A nanobody against the Smr domain of MutS2

The surface covered by this nanobody ran from an acidic patch near the target's N-terminus, across a helix face rich in alanine, to a tyrosine-bearing loop and the adjoining strand. The target was the Smr domain of endonuclease MutS2 from Lacticaseibacillus casei. All structures and outcomes described here were predicted by a model and remain unverified by experiment.

Target sequence: LDLRGERYDQAMADLDQYIDAALLAGYPSVTIIHGLGTGAIRNGVTQYLKRNRQVKTYGFAPQNAGGSGATIVNFK

Starting nanobody: QVQLAESGGGLVQPGGSLRLSCSASGGTSSLNPMGWYRQAPGKQRELVASIDLIGGGITNYADSVKGRFTISRDNVEKRVYLEMNNLKPEDTAVYYCNALDRRSFYWGQGTQVTVSS

The two are predicted to dock like this:
């Protein structure tokens, strides 16, 4: 899911819908592109993932996969 | 409207190989991840393999297929493949392609894989 260039409120809504769809489909992992920018979207993504009880782990992607501009999410 | 079409299923002897293909059409610019699921008679559908193209292709496999199956994706053609080697009778199932977009997911119609002597 690519959230770059979105307004914060829309990006958080899109994130929530995407995570719900991924869980319903049964995917064990997804990747969220938030970019670096001011860090607002990145911080919002991080806080969302901290609060989501279905998330097992999350962390920035390897350098060849987007680095600190992307977050890999693993589900329980 | 996104449509997924599977192909490459069939009947194969134990130890054999098959390569499944899934093509996506209609509104496909944001499909990621994509994956293969399977459902044997009387069992729940289970993930076999998934691939996320963001960041060079992050893959996941079910423990039962690790080392035997390989998922890959052609970004230009919007196709995903499952190469199945050393097939076993317990791999017998209908195999489904799945793709996730921003708000929903889509299933193909399925392709039968039967592993029997």
């Amino acid at each position: 899911l690519d959230l770059r260039g979105e307004r914060y409120d829309q990006a958080m809504a899109d994130l929530d819908q995407y995570i719900d769809a991924a869980l319903l489909a049964g995917y064990p992992s997804v990747t969220i592109i938030h970019g670096l920018g001011t860090g607002a979207i990145r911080n919002g993504v991080t806080q969302y993932l901290k609060r989501n009880r279905q998330v097992k782990t999350y962390g920035f992607a390897p350098q060849n996969a987007g680095g600190s501009g992307a977050t890999i999410v693993n589900f329980k | 409207q996104v449509q997924l079409a599977e192909s490459g299923g069939g009947l194969v002897q134990p130890g054999g190989s098959l390569r499944l293909s899934c093509s996506a059409s209609g509104g496909t610019s944001s499909l990621n991840p994509m994956g293969w699921y399977r459902q044997a008679p009387g069992k729940q559908r289970e993930l076999v393999a998934s691939i996320d193209l963001i960041g060079g292709g992050i893959t996941n496999y079910a423990d039962s297929v690790k080392g035997r199956f390989t998922i890959s994706r052609d970004n230009v053609e919007k196709r995903v493949y499952l190469e199945m080697n050393n097939l076993k009778p317990e791999d017998t199932a209908v195999y489904y392609c799945n793709a996730l977009d921003r708000r929903s997911f889509y299933w193909g119609q399925g392709t039968q894989v039967t592993v029997s002597s």

Numbering runs sequentially along each chain, without an antibody scheme. Each step mutated the working design, meaning the best binder so far, and only improvements were carried forward.

The first step changed L to F at position 100 and R to G at position 102, in CDR3. The leucine had rested on target Y18, A21 and A22, while the arginine touched L1, hydrogen-bonded to the D2 backbone and formed salt bridges with E6 and D14. With these mutations, the binder was predicted to bind far less avidly. No reliable complex emerged, but a bulkier ring on the helix and the lost positive charge were both plausible causes.

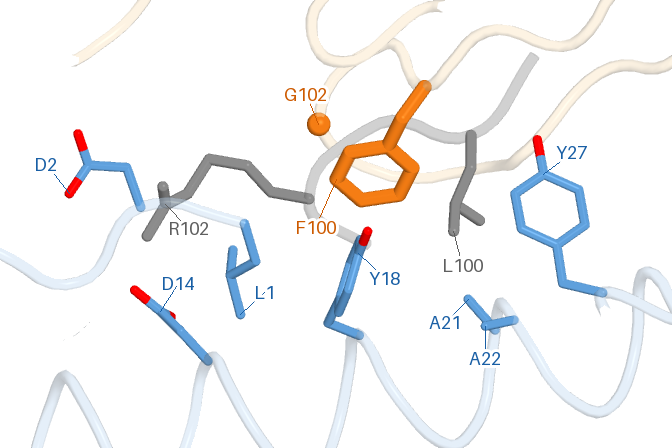
L to F at position 100 and R to G at position 102, with old side chains gray, new ones orange and target residues, including D14, Y18 and A21, blue. The close-ups each come from a single predicted structure, whose polar contacts are dashed; only those that persist from model to model count as bonds in the text.

The second step changed P to T at position 33 in CDR1 and N to Y at position 98 in CDR3. The proline had lain against target Y27 and V30, and the asparagine had hydrogen-bonded to Y27. In this variant, the modelled hold on the target was far weaker. The binder could not be placed with confidence; either mutation might have spoiled the fit around target Y27.

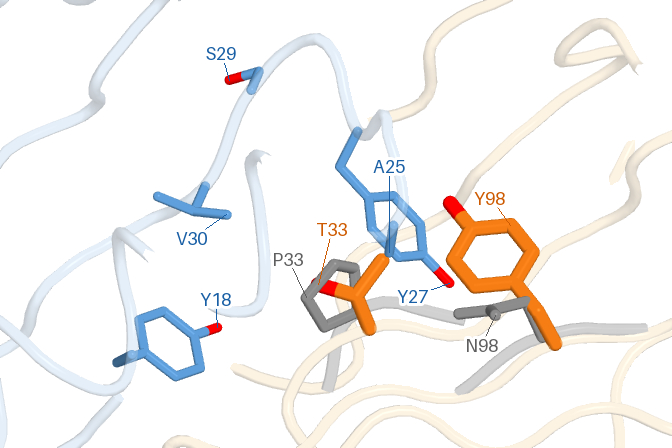
P to T at position 33 and N to Y at position 98, overlaid on the earlier pose near target Y27 and V30.

The third step changed I to P at position 54 and G to V at position 56, in CDR2. The isoleucine had contacted target T31 and I33, whereas the glycine only grazed N64. Introducing the pair raised predicted binding, and it entered the working design. Binder P54 made no lasting contact, but V56 settled on target I33, and binder R103 reached target Q17. The valine probably took over the nonpolar cover of the strand.

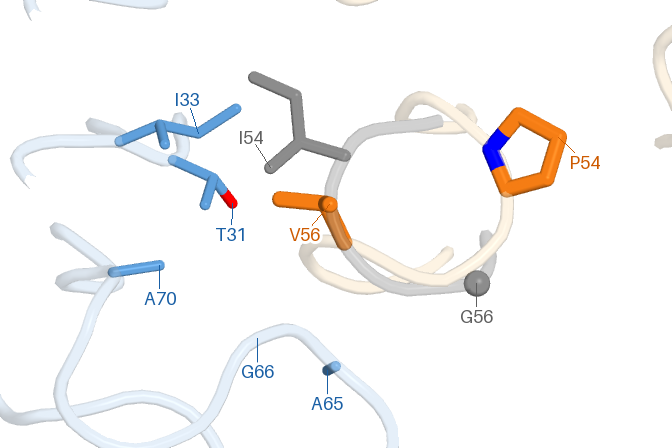
I to P at position 54 and G to V at position 56 near target T31 and I33, with the old binder overlaid on the new pose.

The fourth step changed P to V at position 54 and L to I at position 100. The proline had stood largely free, while the leucine lay among target Y18, A21, A22 and Y27. In the model, these mutations seemed to hurt binding. Binder V54 brushed target I33, and the isoleucine kept the leucine's partners, so the contacts did not explain the decline.

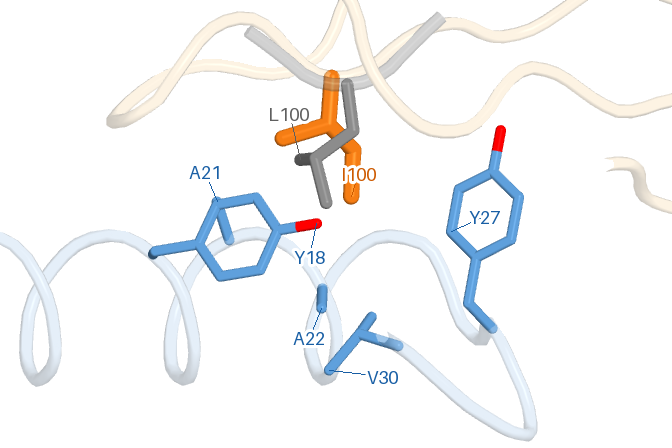
L to I at position 100 among target Y18, A21, A22 and Y27.

The fifth step paired P to V at position 54 with D to Q at position 101 in CDR3. Neither old residue had a steady partner. With this pair, the binder was expected to bind about as before. Binder V54 met target I33 and binder V56 met target N64, while the glutamine stayed unengaged. This suggested that the previous decline came from isoleucine at position 100, whose branch near the backbone may have suited the helix poorly.

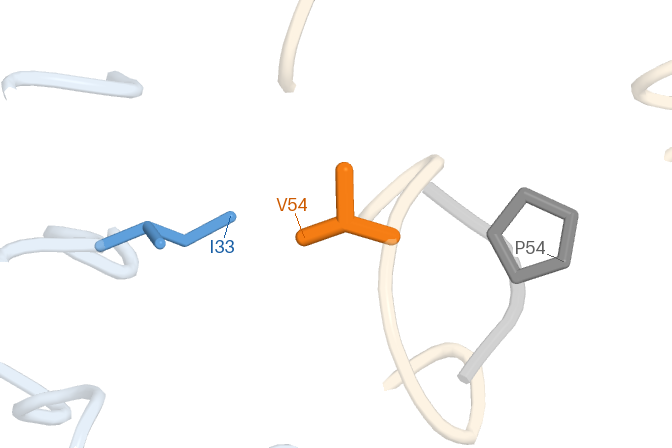
P to V at position 54 beside target I33.

The sixth step changed P to T at position 33, which adjoined target Y27, and R to S at position 102, which engaged the acidic patch and the target Y18 backbone. The variant's computed hold was far weaker. The threonine kept Y27 and added a hydrogen bond to Y18, but the serine only skimmed the surface, and binder R103 left target Q17. Loss of the salt bridges was a likely cause, though it was not isolated.

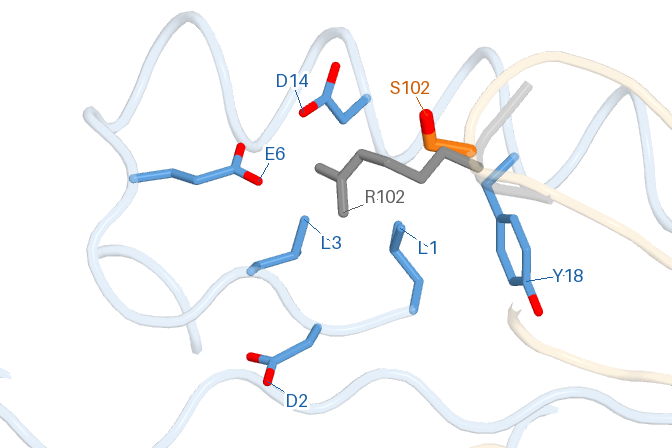
R to S at position 102 near target D2, E6, D14 and Y18.

The seventh step changed P to I at position 33, beside target Y27, and P to V at position 54, which still lacked a partner. Introducing both raised predicted binding, and the working design kept them. The new isoleucine spanned target Y27 and V30, and the valine covered target I33. Binder N32 traded its hydrogen bond with target Y18 for one to the L1 backbone, and binder N60 bonded to target S29. Since the valine had brought no gain in earlier pairs, fuller nonpolar packing at position 33 was the likelier reason.

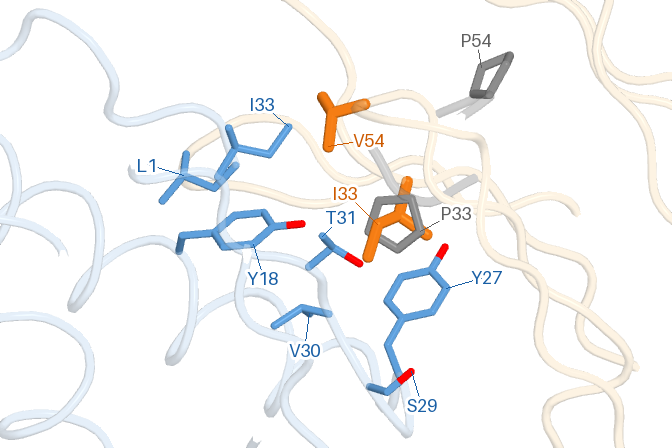
P to I at position 33 and P to V at position 54 near target Y27, V30 and I33.

The eighth step changed N to M at position 32 in CDR1 and N to V at position 98. These asparagines had hydrogen-bonded to the target's L1 backbone and Y27, respectively. The mutations appeared to hurt modelled binding severely. No dependable arrangement was found, perhaps because neither nonpolar side chain could replace an amide's hydrogen bonds.

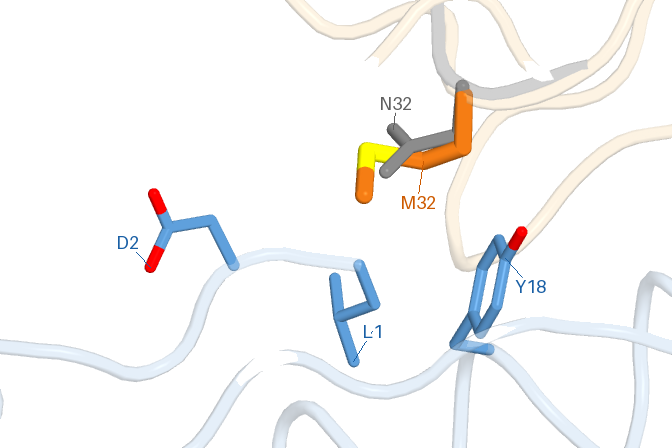
N to M at position 32, overlaid on the earlier pose near target L1, D2 and Y18.

The ninth step changed N to D at position 32, which contacted target L1 and Y18, and V to G at position 56, by then against target A65. With these mutations, the binder was predicted to bind much less avidly. The aspartate preserved the asparagine's contacts, the glycine scarcely reached A65, and binder N60 lost its bond to target S29. Negative charge near target D2 or a looser CDR2 could have been responsible.

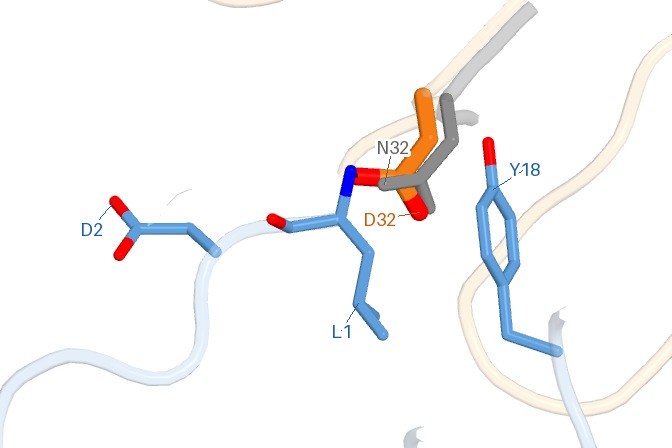
N to D at position 32 beside target L1, D2 and Y18.

The tenth step changed D to Y at position 52 in CDR2 and A to V at position 99 in CDR3. The aspartate had hydrogen-bonded to target T31, and the alanine had lightly met Y27. In this variant, the expected hold was far weaker. Its placement was uncertain, leaving crowding by the larger side chains as a conjecture.

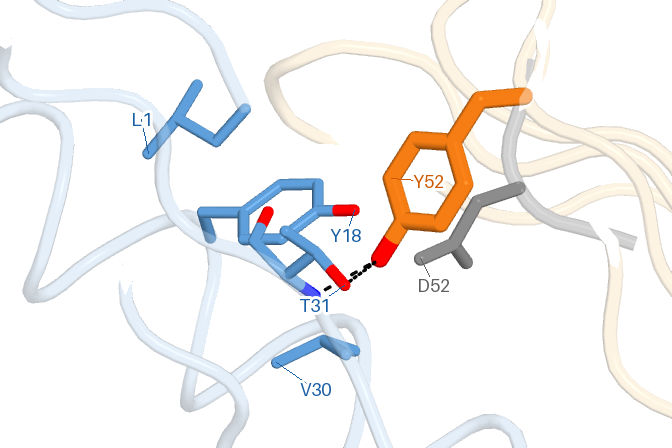
D to Y at position 52 near target V30 and T31.

The eleventh step changed G to A at position 55 and I to V at position 58, in CDR2. The glycine had grazed target I33, and the isoleucine had leaned on I72. Introducing these mutations improved computed binding, and both joined the working design. The alanine sat against target T31, while the valine only brushed T31 and A65. Binder R102 made a backbone hydrogen bond with target Y18, although binder G35 and D52 lost hydrogen bonds and V54 left the strand. The added methyl may have helped reseat the loop, but neither mutation was tested alone.

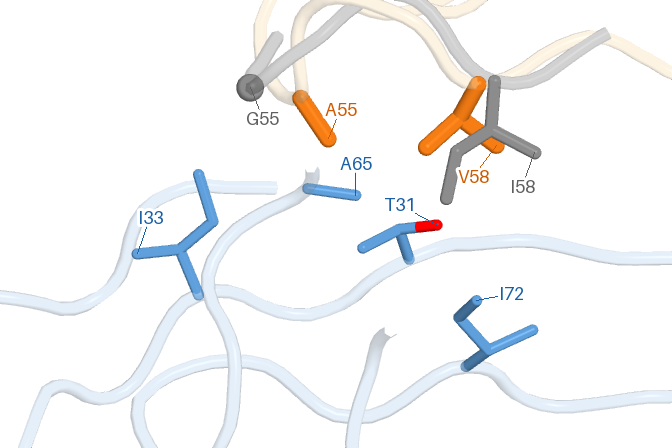
G to A at position 55 and I to V at position 58 near target T31, I33, A65 and I72.

The twelfth step changed S to G at position 104 and F to Y at position 105, in CDR3. The serine had just reached target A21, and the phenylalanine had covered L24 and A25. The pair seemed to hurt predicted binding greatly. Those contacts persisted, but binder R102 lost its backbone bond to target Y18. Glycine may have loosened the loop, or the hydroxyl may have suited the nonpolar helix face poorly.

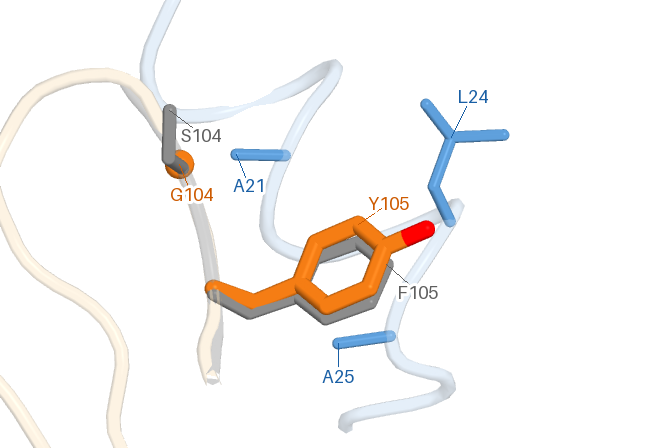
S to G at position 104 and F to Y at position 105 beside target A21, L24 and A25.

The thirteenth step changed M to V at position 34, a CDR1 site at the edge of target Y27, and F to K at position 105, over target L24 and A25. With these mutations, the binder was expected to bind less avidly. The valine remained peripheral, the lysine only skimmed L24, and the backbone bond to target Y18 disappeared. Losing aromatic cover of the helix probably outweighed contacts gained elsewhere.

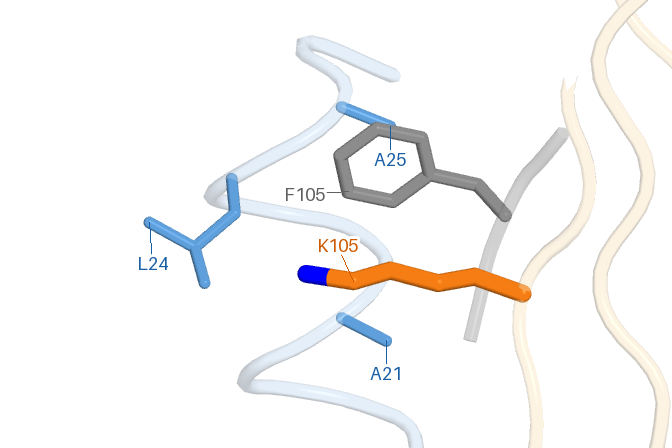
F to K at position 105 near target A21, L24 and A25.

The fourteenth step changed N to D at position 32, next to target L1 and Y18, and A to G at position 55, against target T31. The variant's modelled hold was far weaker. The aspartate again kept its partners, but the glycine left T31, and binder R102 lost its bond to target Y18. A second large decline with aspartate pointed toward charge repulsion, although both variants also put a glycine in CDR2.

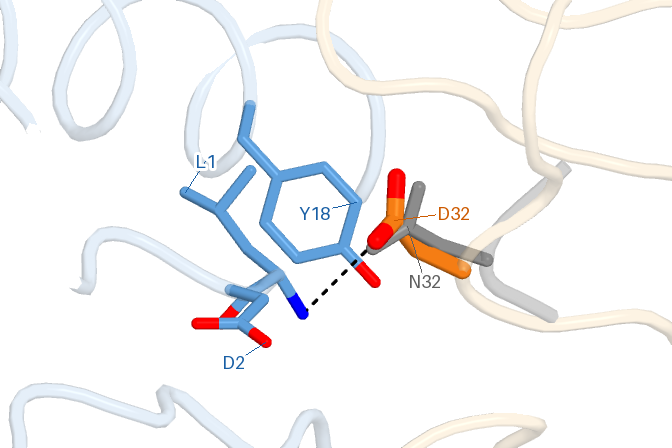
N to D at position 32 with target L1, D2 and Y18.

The fifteenth step changed R to L at position 102, the partner of the acidic patch, and S to R at position 104, on the margin of target A21. Introducing them lowered predicted binding. The leucine lay against target D14 and Y18 and kept the backbone bond, but the salt bridges vanished. The new arginine hardly reached A21, suggesting that positive charge helped only where it could meet the acids.

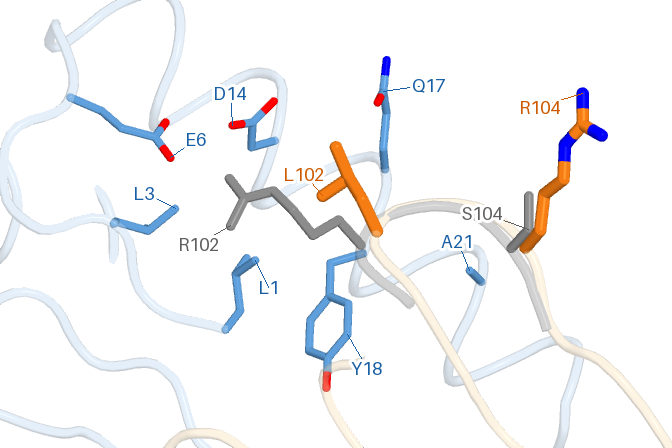
R to L at position 102 and S to R at position 104 near target E6, D14, Y18 and A21.

The sixteenth step changed R to P at position 102, facing target E6 and D14, and F to L at position 105, facing L24 and A25. In the model, the pair appeared to hurt binding badly. The leucine retained the ring's partners, and the proline kept target L1 and Y18 but formed no salt bridges. Binder N98 also lost its backbone bond to target Y27. The missing charge probably contributed, perhaps along with strain from proline.

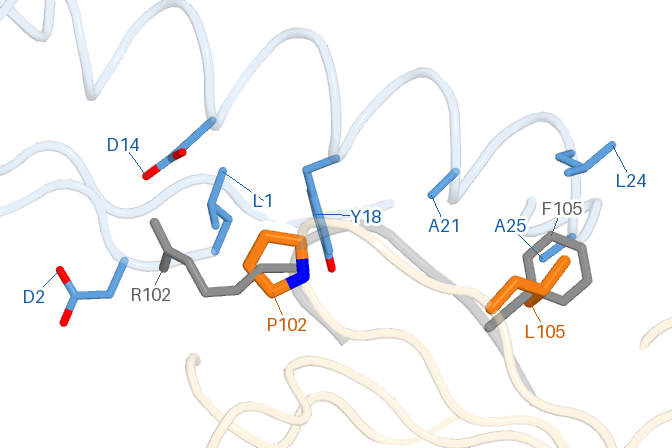
R to P at position 102 and F to L at position 105 near target D14, Y18, L24 and A25.

The seventeenth step changed L to Q at position 100, nestled among target Y18, A21, A22 and Y27, and S to R at position 104, in glancing contact with A21. This variant's predicted hold was far weaker. No trustworthy complex resulted; a polar amide in the leucine's nonpolar seat was a plausible cause.

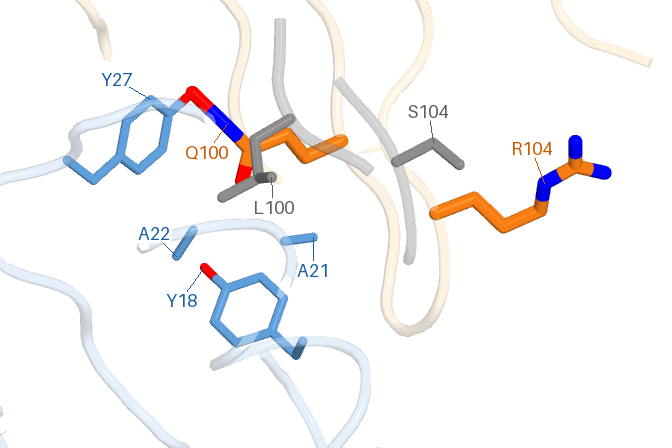
L to Q at position 100 and S to R at position 104 near target Y18, A21, A22 and Y27.

The best design overall came from the eleventh step and was predicted to bind far better than the start. It differed by carrying I33, V54, A55, V56 and V58.

Final nanobody: QVQLAESGGGLVQPGGSLRLSCSASGGTSSLNIMGWYRQAPGKQRELVASIDLVAVGVTNYADSVKGRFTISRDNVEKRVYLEMNNLKPEDTAVYYCNALDRRSFYWGQGTQVTVSS

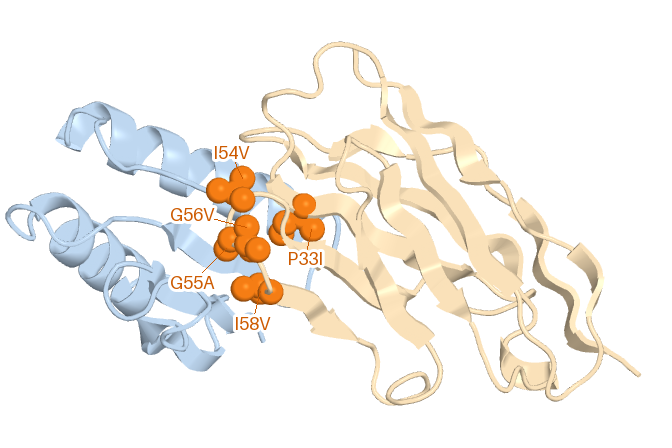
The whole final complex, with the target pale blue, the binder pale orange and side chains that differ from the start as orange spheres.

The predictions favored a binder that enclosed target Y27, using nonpolar I33 and hydrogen-bonding N98 with support from Y37, L47 and S50. They favored leucine at binder position 100 and phenylalanine at 105 over the helix, arginine at 102 for target E6 and D14, and neutral asparagine at 32 beside target L1 and Y18. The room for improvement lay at binder position 33 and in CDR2, where compact aliphatic residues suited the strand. Because mutations came in pairs, individual preferences remained inferences. Within that limit, the predictions argued against removing the charge at 102, placing an acid at 32, reshaping or adding polarity to 100 and 105, replacing the amide at 98, adding bulk at 52, and introducing glycine into the binding loops.